The surface to keep in mind is one face of a short helix, the loop and strand just beyond it, and a neighbouring aromatic patch. It offers a mix of lysines, hydrophobic side chains and exposed backbone. It belongs to our target, an addiction module toxin of the HicA family from Bacilli, and the binder covering it is an antibody Fv.

Here is the target: MPMKPQKLEKIVLSQGFSLVKGKGKGSHRRYQHPDGRTTEINFHSKEIRKGTQEEIFKQIGYVPKRQWKKVS

And here is the starting antibody: VH: EVQLVESGGGLVQPGGSLRLSCAASGFTFSDYFMHWVRQAPGKGLEWVASILPDSDNTYYADSVKGRFTISADTSKNTAYLQMNSLRAEDTAVYYCARLLVSPGSIRLTDYWGQGTLVTVSS VL: DIQMTQSPSSLSASVGDRVTITCRASQSIIYFLAWYQQKPGKAPKLLIYSADNLQSGVPSRFSGSRSGTDFTLTISSLQPEDFATYYCQQAFTFPYTFGQGTKVEIK

In silico complex, binder last:
């Protein structure tokens, strides 16, 4: 599901990233983890496109929980 | 003001299922992570699962993966914990709690419910 | 996963004593450490967040500090209502693990 930038930010922050003040252009915010990983979120859009959301998840190391596929 | 009320606890046999509810009020439900945290009799606190409503962003303790499912219904301001294949070691008081995460690097679990008891016994 | 090692597991103290409880993280959590108080039959209550920030409504005799991955909760002058179990919890990255707890008992 597409989500608002504010919600995606909460996910990014919950994974040990911090907002980098003064970095990022225009409506973009930059986030950095102590281990050197980074990501950016565009706050101009009302919703983050699915492909962009998936790329941000990869950049922060979030792997969605695998769903059970044993039914039928 | 801010309230979290757990319900759905009870006595269940091993292998059984139970669904817990956490009804939230007094805040914007979808802006907070919701936690389930449990405490076996005479033991410490154990984090169980977390969800950010409307995001499908979920996390589980290894001890419950594949058996428990956390969910949230923003239209009802309610988080749920579906517990399947219950074992004696799942016996505990189950608390729900909310977590504030904000850009100021703030992580605050400031409100807890009073808990609901789950007993898994033959 | 980040383990939180809390010590001591229990202690006995008298009203007026200075009490110190420690918690060590198995890896860096920066300052994302919370302290909770829990009395029998009650839900945990947040005391300290972000290692050293006192939650609203919590008495000033409670304080927190950090040195690297070592965190300390201090009660400067123990009061009768402070006999409880105390837990630390890391809030850096999921899973947000707890320490095993410290029971503070009346001497």
């Amino acid at each position: 599901m597409p989500m608002k930038p504010q919600k995606l930010e909460k996910i990014v922050l919950s994974q040990g990233f911090s907002l980098v003040k003064g970095k990022g252009k225009g409506s973009h915010r930059r986030y950095q983890h102590p281990d050197g990983r980074t990501t950016e979120i565009n706050f101009h859009s009302k919703e983050i496109r699915k492909g962009t959301q998936e790329e941000i998840f990869k950049q922060i190391g979030y792997v969605p929980k695998r769903q059970w596929k044993k039914v039928s | 003001e801010v309230q979290l009320v757990e319900s759905g606890g009870g006595l269940v046999q091993p292998g059984g299922s139970l669904r817990l509810s956490c009804a939230a009020s007094g805040f914007t439900f979808s802006d907070y992570f919701m936690h389930w945290v449990r405490q076996a009799p005479g033991k410490g606190l154990e984090w169980v699962a977390s969800i950010l409503p409307d995001s499908d962003n979920t996390y589980y303790a290894d001890s419950v993966k594949g058996r428990f499912t956390i969910s949230a219904d923003t239209s009802k301001n309610t988080a749920y914990l579906q517990m399947n294949s219950l074992r004696a070691e799942d016996t505990a008081v189950y608390y729900c709690a909310r977590l504030l995460v904000s850009p100021g690097s703030i992580r605050l679990t400031d409100y807890w419910g009073q808990g609901t008891l789950v007993t898994v016994s033959s | 996963d980040i383990q939180m090692t809390q010590s001591p597991s229990s202690l006995s103290a008298s009203v007026g004593d200075r009490v110190t409880i420690t918690c060590r993280a198995s890896q860096s959590i920066i300052y994302f450490l919370a302290w909770y108080q829990q009395k029998p039959g009650k839900a945990p209550k947040l005391l300290i967040y972000s290692a050293d920030n006192l939650q609203s409504g919590v008495p000033s005799r409670f304080s927190g500090s950090r040195s690297g991955t070592d965190f300390t909760l201090t009660i400067s002058s123990l009061q009768p209502e402070d006999f409880a179990t105390y837990y630390c919890q890391q809030a850096f990255t999921f899973p947000y693990t707890f320490g095993q707890g410290t029971k503070v008992e009346i001497k």

Nobody has measured binding here; every structure and outcome is a computed prediction. Antibody residues carry HC for heavy chain or LC for light chain, numbered sequentially along each, and residues without that label belong to the target. Each candidate makes one swap in the parent, meaning the best design at that point.

## Candidate 1: HC Asp54

Judged against the parent, a candidate with arginine in place of HC Asp54 has a far looser predicted hold on the target. The aspartate, in CDR-H2, only grazes Lys7, yet with arginine no reliable binding arrangement emerges. Turning a negative charge positive beside a lysine may cause repulsion. We keep the aspartate.

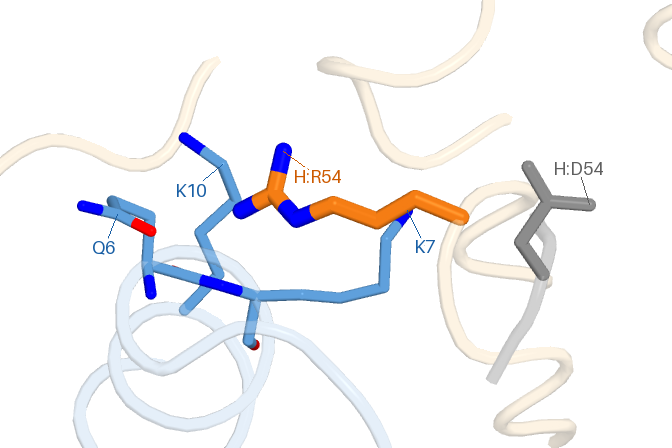
Arginine in place of HC Asp54, overlaid on the parent's pose near Gln6, Lys7 and Lys10, with the old side chain gray, the new one orange and target residues blue. These views use one predicted model apiece and draw its polar contacts as dashes; a bond that most other predictions lack is treated as absent in the text.

## Candidate 2: HC Asn57

Now, when it comes to alanine in place of HC Asn57, predicted binding stays about where it was. Both residues rest against Ile11 from CDR-H2, so the amide seems dispensable. Elsewhere, HC Val101 gains a backbone hydrogen bond to Lys10, while HC Tyr59 stops packing against Gln15. The parent is unchanged.

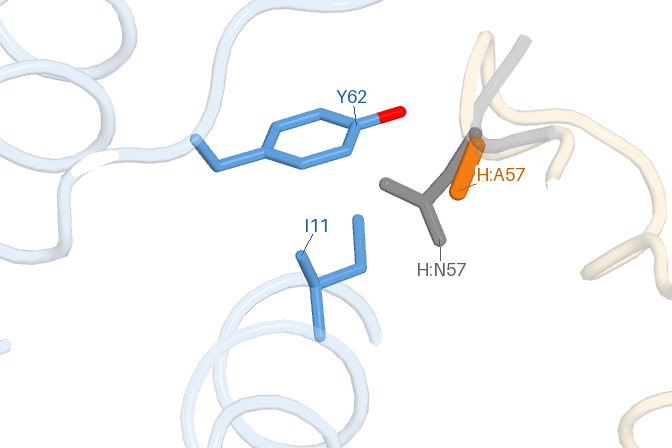
Alanine in place of HC Asn57, with Ile11 and Tyr62.

## Candidate 3: LC Thr93

What leucine in place of LC Thr93 does to modelled binding is weaken it sharply. The threonine lies against Gln15 from CDR-L3, whereas the leucine candidate cannot be placed on the target with confidence. A larger, wholly nonpolar group may fit poorly beside that polar side chain. Threonine stays.

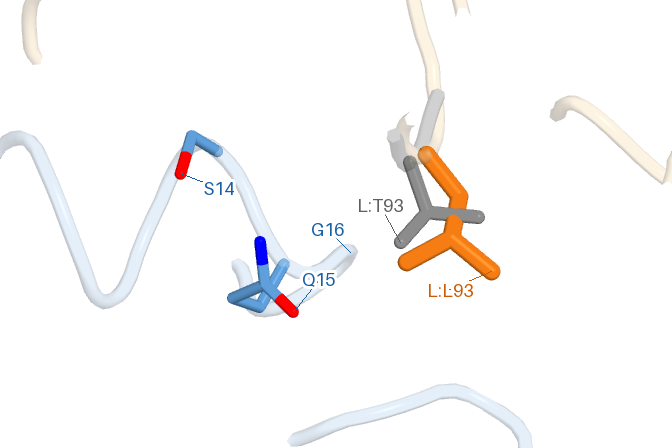
Leucine in place of LC Thr93, with Ser14, Gln15 and Gly16.

## Candidate 4: HC Asn57

When valine in place of HC Asn57 is introduced into the parent, predicted binding improves. Asparagine meets only Ile11, but valine also reaches the target's Phe57 and Tyr62. Its branched hydrocarbon seems to fill a hydrophobic corner that alanine is too small to span.

LC Phe92 loses touch with His33, and HC Val101 gains its backbone hydrogen bond to Lys10. That bond also appears with alanine, so it is unlikely to explain the gain. This candidate becomes the parent.

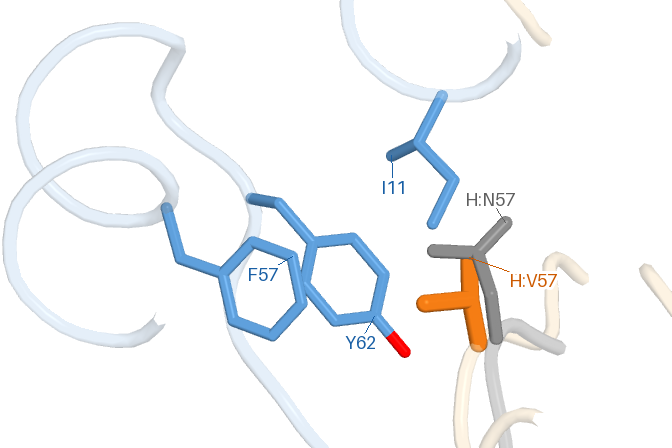
Valine in place of HC Asn57, with the target's Ile11, Phe57 and Tyr62.

## Candidate 5: HC Ser102

As a result of tyrosine in place of HC Ser102, computed affinity is neither gained nor lost to speak of. This CDR-H3 serine skims Leu13, and the much larger ring merely skims Lys10 and Leu13. LC Phe92 regains His33, with no evident benefit. We stay with serine.

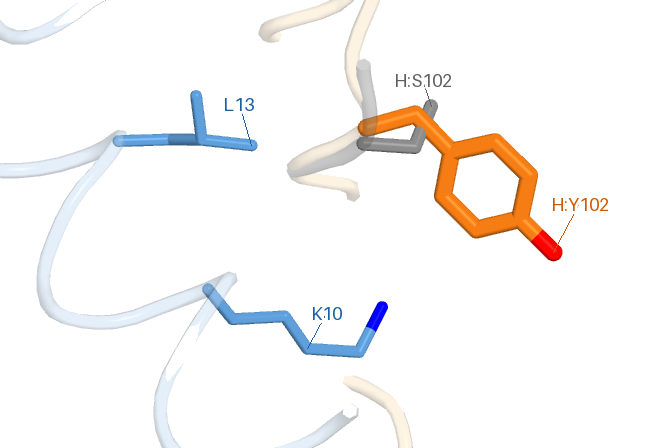
Tyrosine in place of HC Ser102, with Lys10 and Leu13.

## Candidate 6: HC Arg107

In the model, proline in place of HC Arg107 appears to compromise binding. From CDR-H3, arginine hydrogen-bonds to the backbone of Leu13 and Phe17, where the helix gives way to a loop. Proline has no hydrogen to donate and hardly reaches Leu13. Losing those bonds probably explains the drop, and arginine stays.

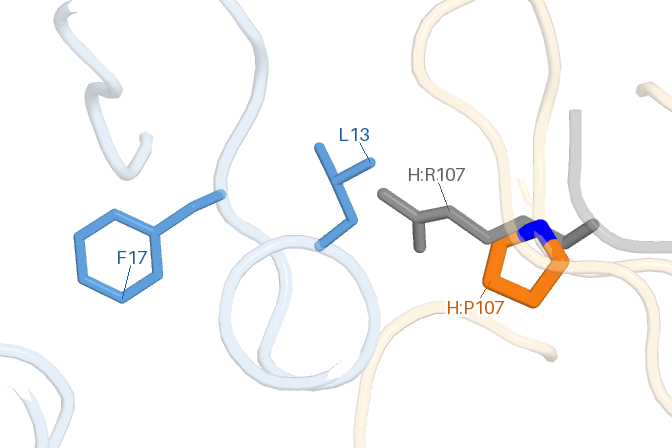
Proline in place of HC Arg107, with Leu13 and Phe17.

## Candidate 7: LC Phe94

Compared with the parent, isoleucine in place of LC Phe94 gives a much looser predicted grip. The CDR-L3 ring lies against Ser14; isoleucine makes a hydrogen bond between its backbone and that of Ser14 instead.

Although LC Phe92 regains His33, LC Tyr96 loses its bond to Ser14, HC Tyr59 its packing against Gln15, and HC Val57 its contact with the target's Phe57. The ring seems to brace neighbours in both chains, and we keep it.

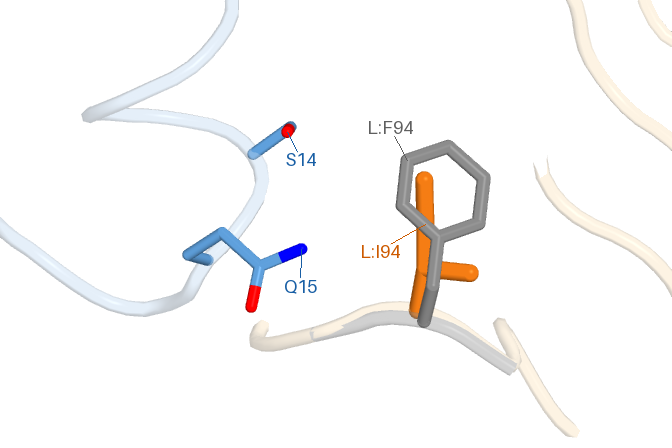
Isoleucine in place of LC Phe94, with Ser14 and Gln15.

## Candidate 8: HC Asp31

When it comes to tyrosine in place of HC Asp31, predicted binding gets far worse. The CDR-H1 aspartate has a backbone hydrogen bond to Lys10, while the tyrosine candidate finds no dependable pose. The ring's bulk, or the loss of negative charge near the lysine, could be responsible. The swap is dropped.

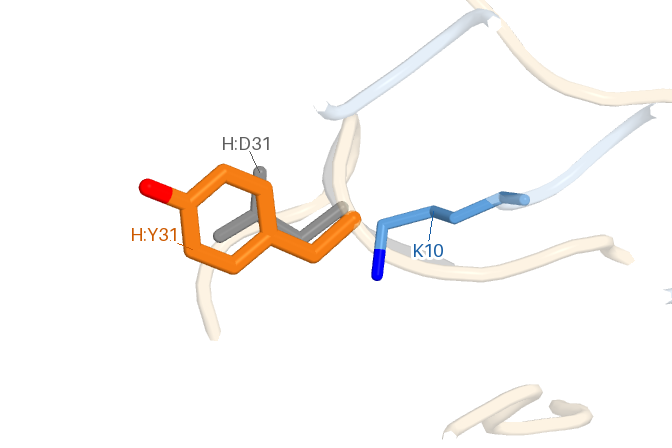
Tyrosine in place of HC Asp31, overlaid on the parent's pose near Lys10.

## Candidate 9: HC Leu52

What phenylalanine in place of HC Leu52 does is greatly weaken predicted binding. Leucine nestles from CDR-H2 among Lys7, Lys10 and Ile11, and with the ring there the model settles on no clear complex. Both residues are hydrophobic, which suggests a problem of size or shape. Leucine remains.

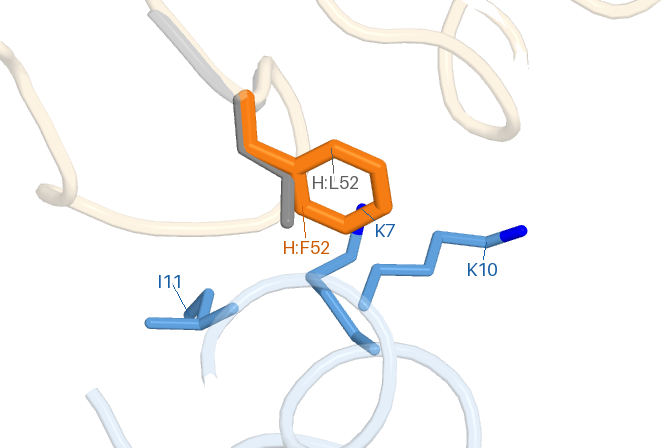
Phenylalanine in place of HC Leu52, overlaid on the parent's pose near Lys7, Lys10 and Ile11.

## Candidate 10: LC Phe92

When the parent receives tyrosine in place of LC Phe92, modelled binding is weakened. Either CDR-L3 ring covers Gly16 and Pro34, but only with phenylalanine does the backbone hydrogen-bond to that of Gly16. The added hydroxyl may nudge the loop out of alignment. We keep phenylalanine.

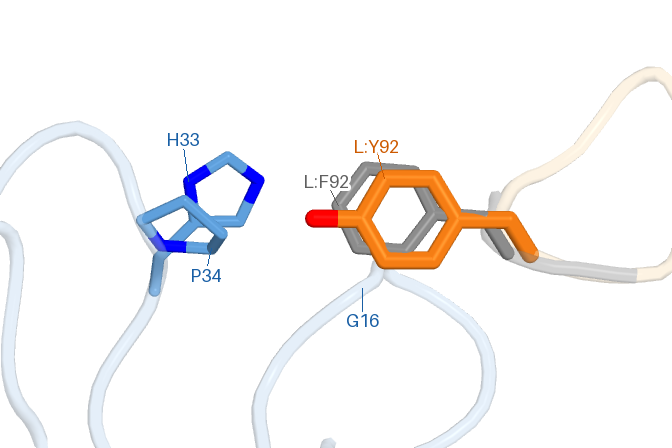
Tyrosine in place of LC Phe92, with Gly16, His33 and Pro34.

## Candidate 11: LC Tyr96

As a result of threonine in place of LC Tyr96, predicted affinity is lost. Tyrosine reaches from CDR-L3 to hydrogen-bond with the backbone of Ser14. Threonine also has a hydroxyl, but is presumably too short, and makes no lasting contact. HC Val101 stops packing against Lys10 as well. Tyrosine stays.

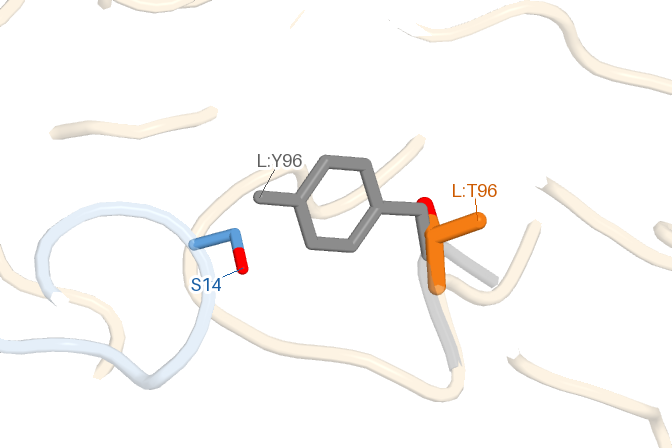
Threonine in place of LC Tyr96, with Ser14.

## Candidate 12: HC Asp54

By the calculation, glutamine in place of HC Asp54 appears to compromise binding severely. Aspartate's light touch on Lys7 again gives way to an uncertain pose. Glutamine is neutral, so repulsion cannot explain both swaps here. Aspartate's charge, or its ability to shape the loop, may matter more than its contacts reveal. We retain it.

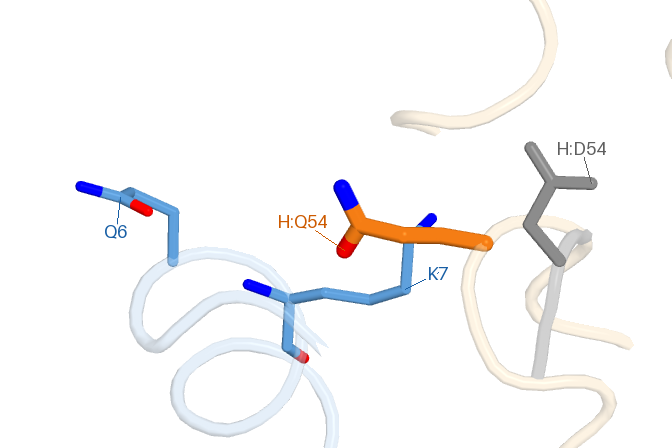
Glutamine in place of HC Asp54, overlaid on the parent's pose near Gln6 and Lys7.

## Candidate 13: HC Tyr59

Judged against the parent, the predicted hold with phenylalanine in place of HC Tyr59 is firmer. In the parent, this CDR-H2 tyrosine hydrogen-bonds to Ser14 and leans against Gln15 and Tyr62. Phenylalanine gives up the bond but keeps the packing, and LC Phe92 regains His33.

The contacts do not fully explain the gain; perhaps the hydroxyl's bond does not repay the cost of taking it out of water. This is our new parent.

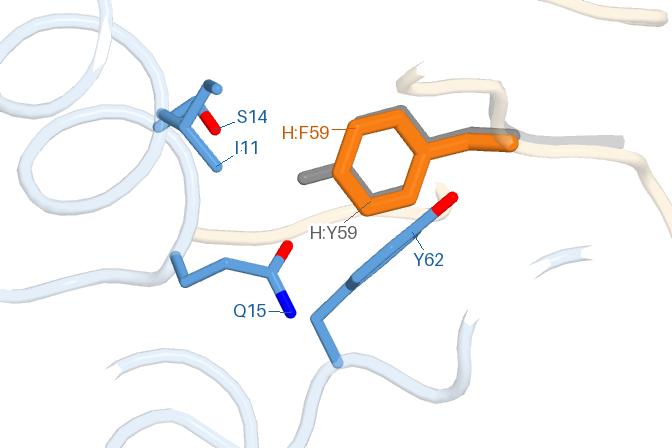
Phenylalanine in place of HC Tyr59, with Ile11, Ser14, Gln15 and Tyr62.

## Candidate 14: HC Phe59

Now, with leucine in place of HC Phe59, computed binding gets worse. Leucine still meets Tyr62 but lets go of Gln15. A broad, flat ring seems better able to bridge the two, so phenylalanine stays.

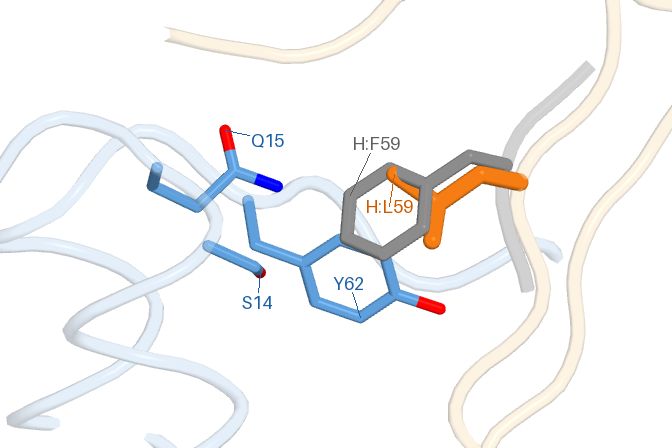
Leucine in place of HC Phe59, with Ser14, Gln15 and Tyr62.

## Candidate 15: HC Leu52

What arginine in place of HC Leu52 does to predicted binding is weaken it drastically. Leucine's fit among Lys7, Lys10 and Ile11 is replaced by no trustworthy pose at all. Like phenylalanine, arginine may be too large, and it also brings positive charge between two lysines. We keep leucine.

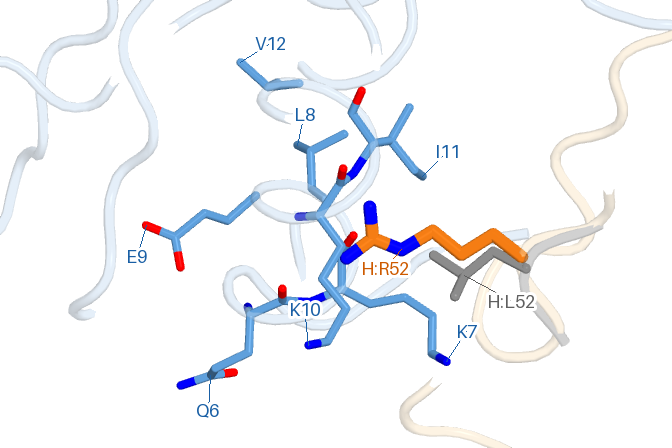
Arginine in place of HC Leu52, overlaid on the parent's pose beside target residues Gln6 through Val12.

## Candidate 16: HC Ser102

When histidine in place of HC Ser102 enters the parent, predicted binding is left essentially unchanged. Serine grazes Leu13, and histidine, like tyrosine, only grazes Lys10 and Leu13. This position seems to have room to spare and little to grip. Serine is retained.

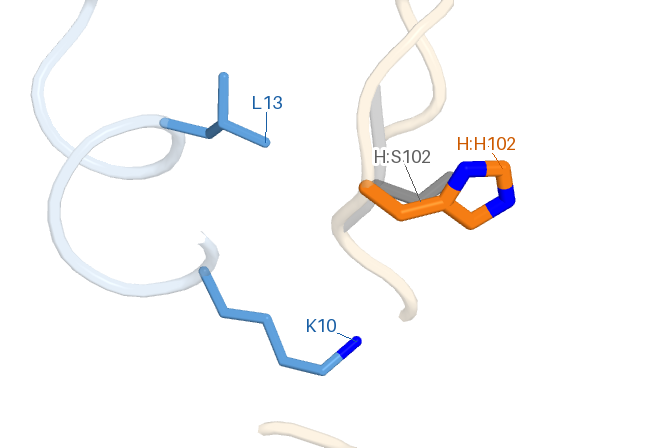
Histidine in place of HC Ser102, with Lys10 and Leu13.

## Candidate 17: HC Asp31

As a result of isoleucine in place of HC Asp31, a great deal of predicted affinity is lost. In this parent, aspartate only brushes Lys10, and isoleucine does the same, so the contacts offer no explanation. Both isoleucine and tyrosine remove a negative charge near that lysine, which may be the common cause. Aspartate stays.

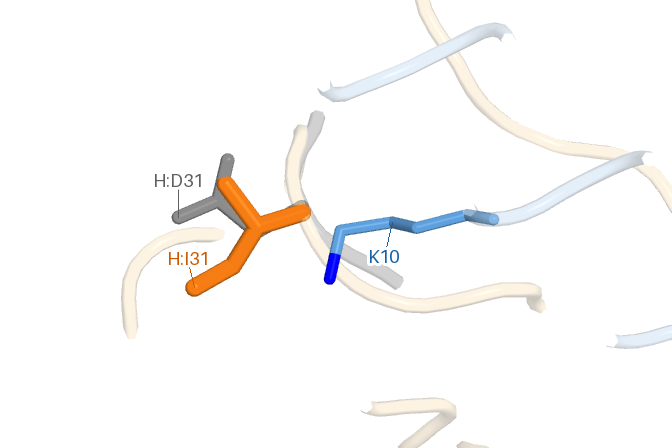
Isoleucine in place of HC Asp31, with Lys10.

## The interface as a whole

The best design is candidate 13, carrying valine in place of HC Asn57 and phenylalanine in place of HC Tyr59. It is predicted to bind far better than the starting antibody, with a confidently modelled interface.

Its sequence is: VH: EVQLVESGGGLVQPGGSLRLSCAASGFTFSDYFMHWVRQAPGKGLEWVASILPDSDVTFYADSVKGRFTISADTSKNTAYLQMNSLRAEDTAVYYCARLLVSPGSIRLTDYWGQGTLVTVSS VL: DIQMTQSPSSLSASVGDRVTITCRASQSIIYFLAWYQQKPGKAPKLLIYSADNLQSGVPSRFSGSRSGTDFTLTISSLQPEDFATYYCQQAFTFPYTFGQGTKVEIK

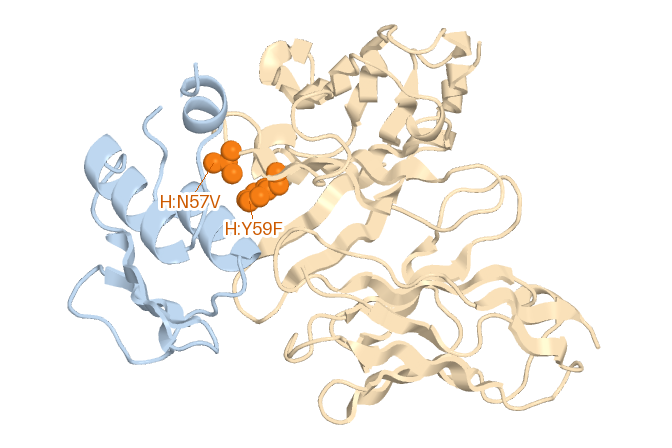
The whole final complex, with the target pale blue, the binder pale orange and the side chains that differ from the start as orange spheres.

So what does this target want? Around Ile11, Gln15, Phe57 and Tyr62, the predictions favor well-fitted hydrophobic side chains: valine at HC 57 and an aromatic ring without a hydroxyl at HC 59. Toward Lys7 and Lys10, they favor leucine at HC 52 and aspartates at HC 31 and HC 54, however slight the aspartates' contacts look.

Where the helix ends, they favor long hydrogen-bond donors that reach the target's backbone, namely HC Arg107 and LC Tyr96. Alongside these, they prefer phenylalanine at LC 92 over Gly16 and Pro34, small, polar threonine at LC 93 beside Gln15, and phenylalanine at LC 94 against Ser14. HC 102 tolerates both rings tried but gains from neither.

The swaps to avoid, on these predictions, are those that crowd HC 52 or LC 93, remove either aspartate, shorten the donors, add a hydroxyl to LC Phe92, or trade the rings at HC 59 and LC 94 for aliphatic side chains.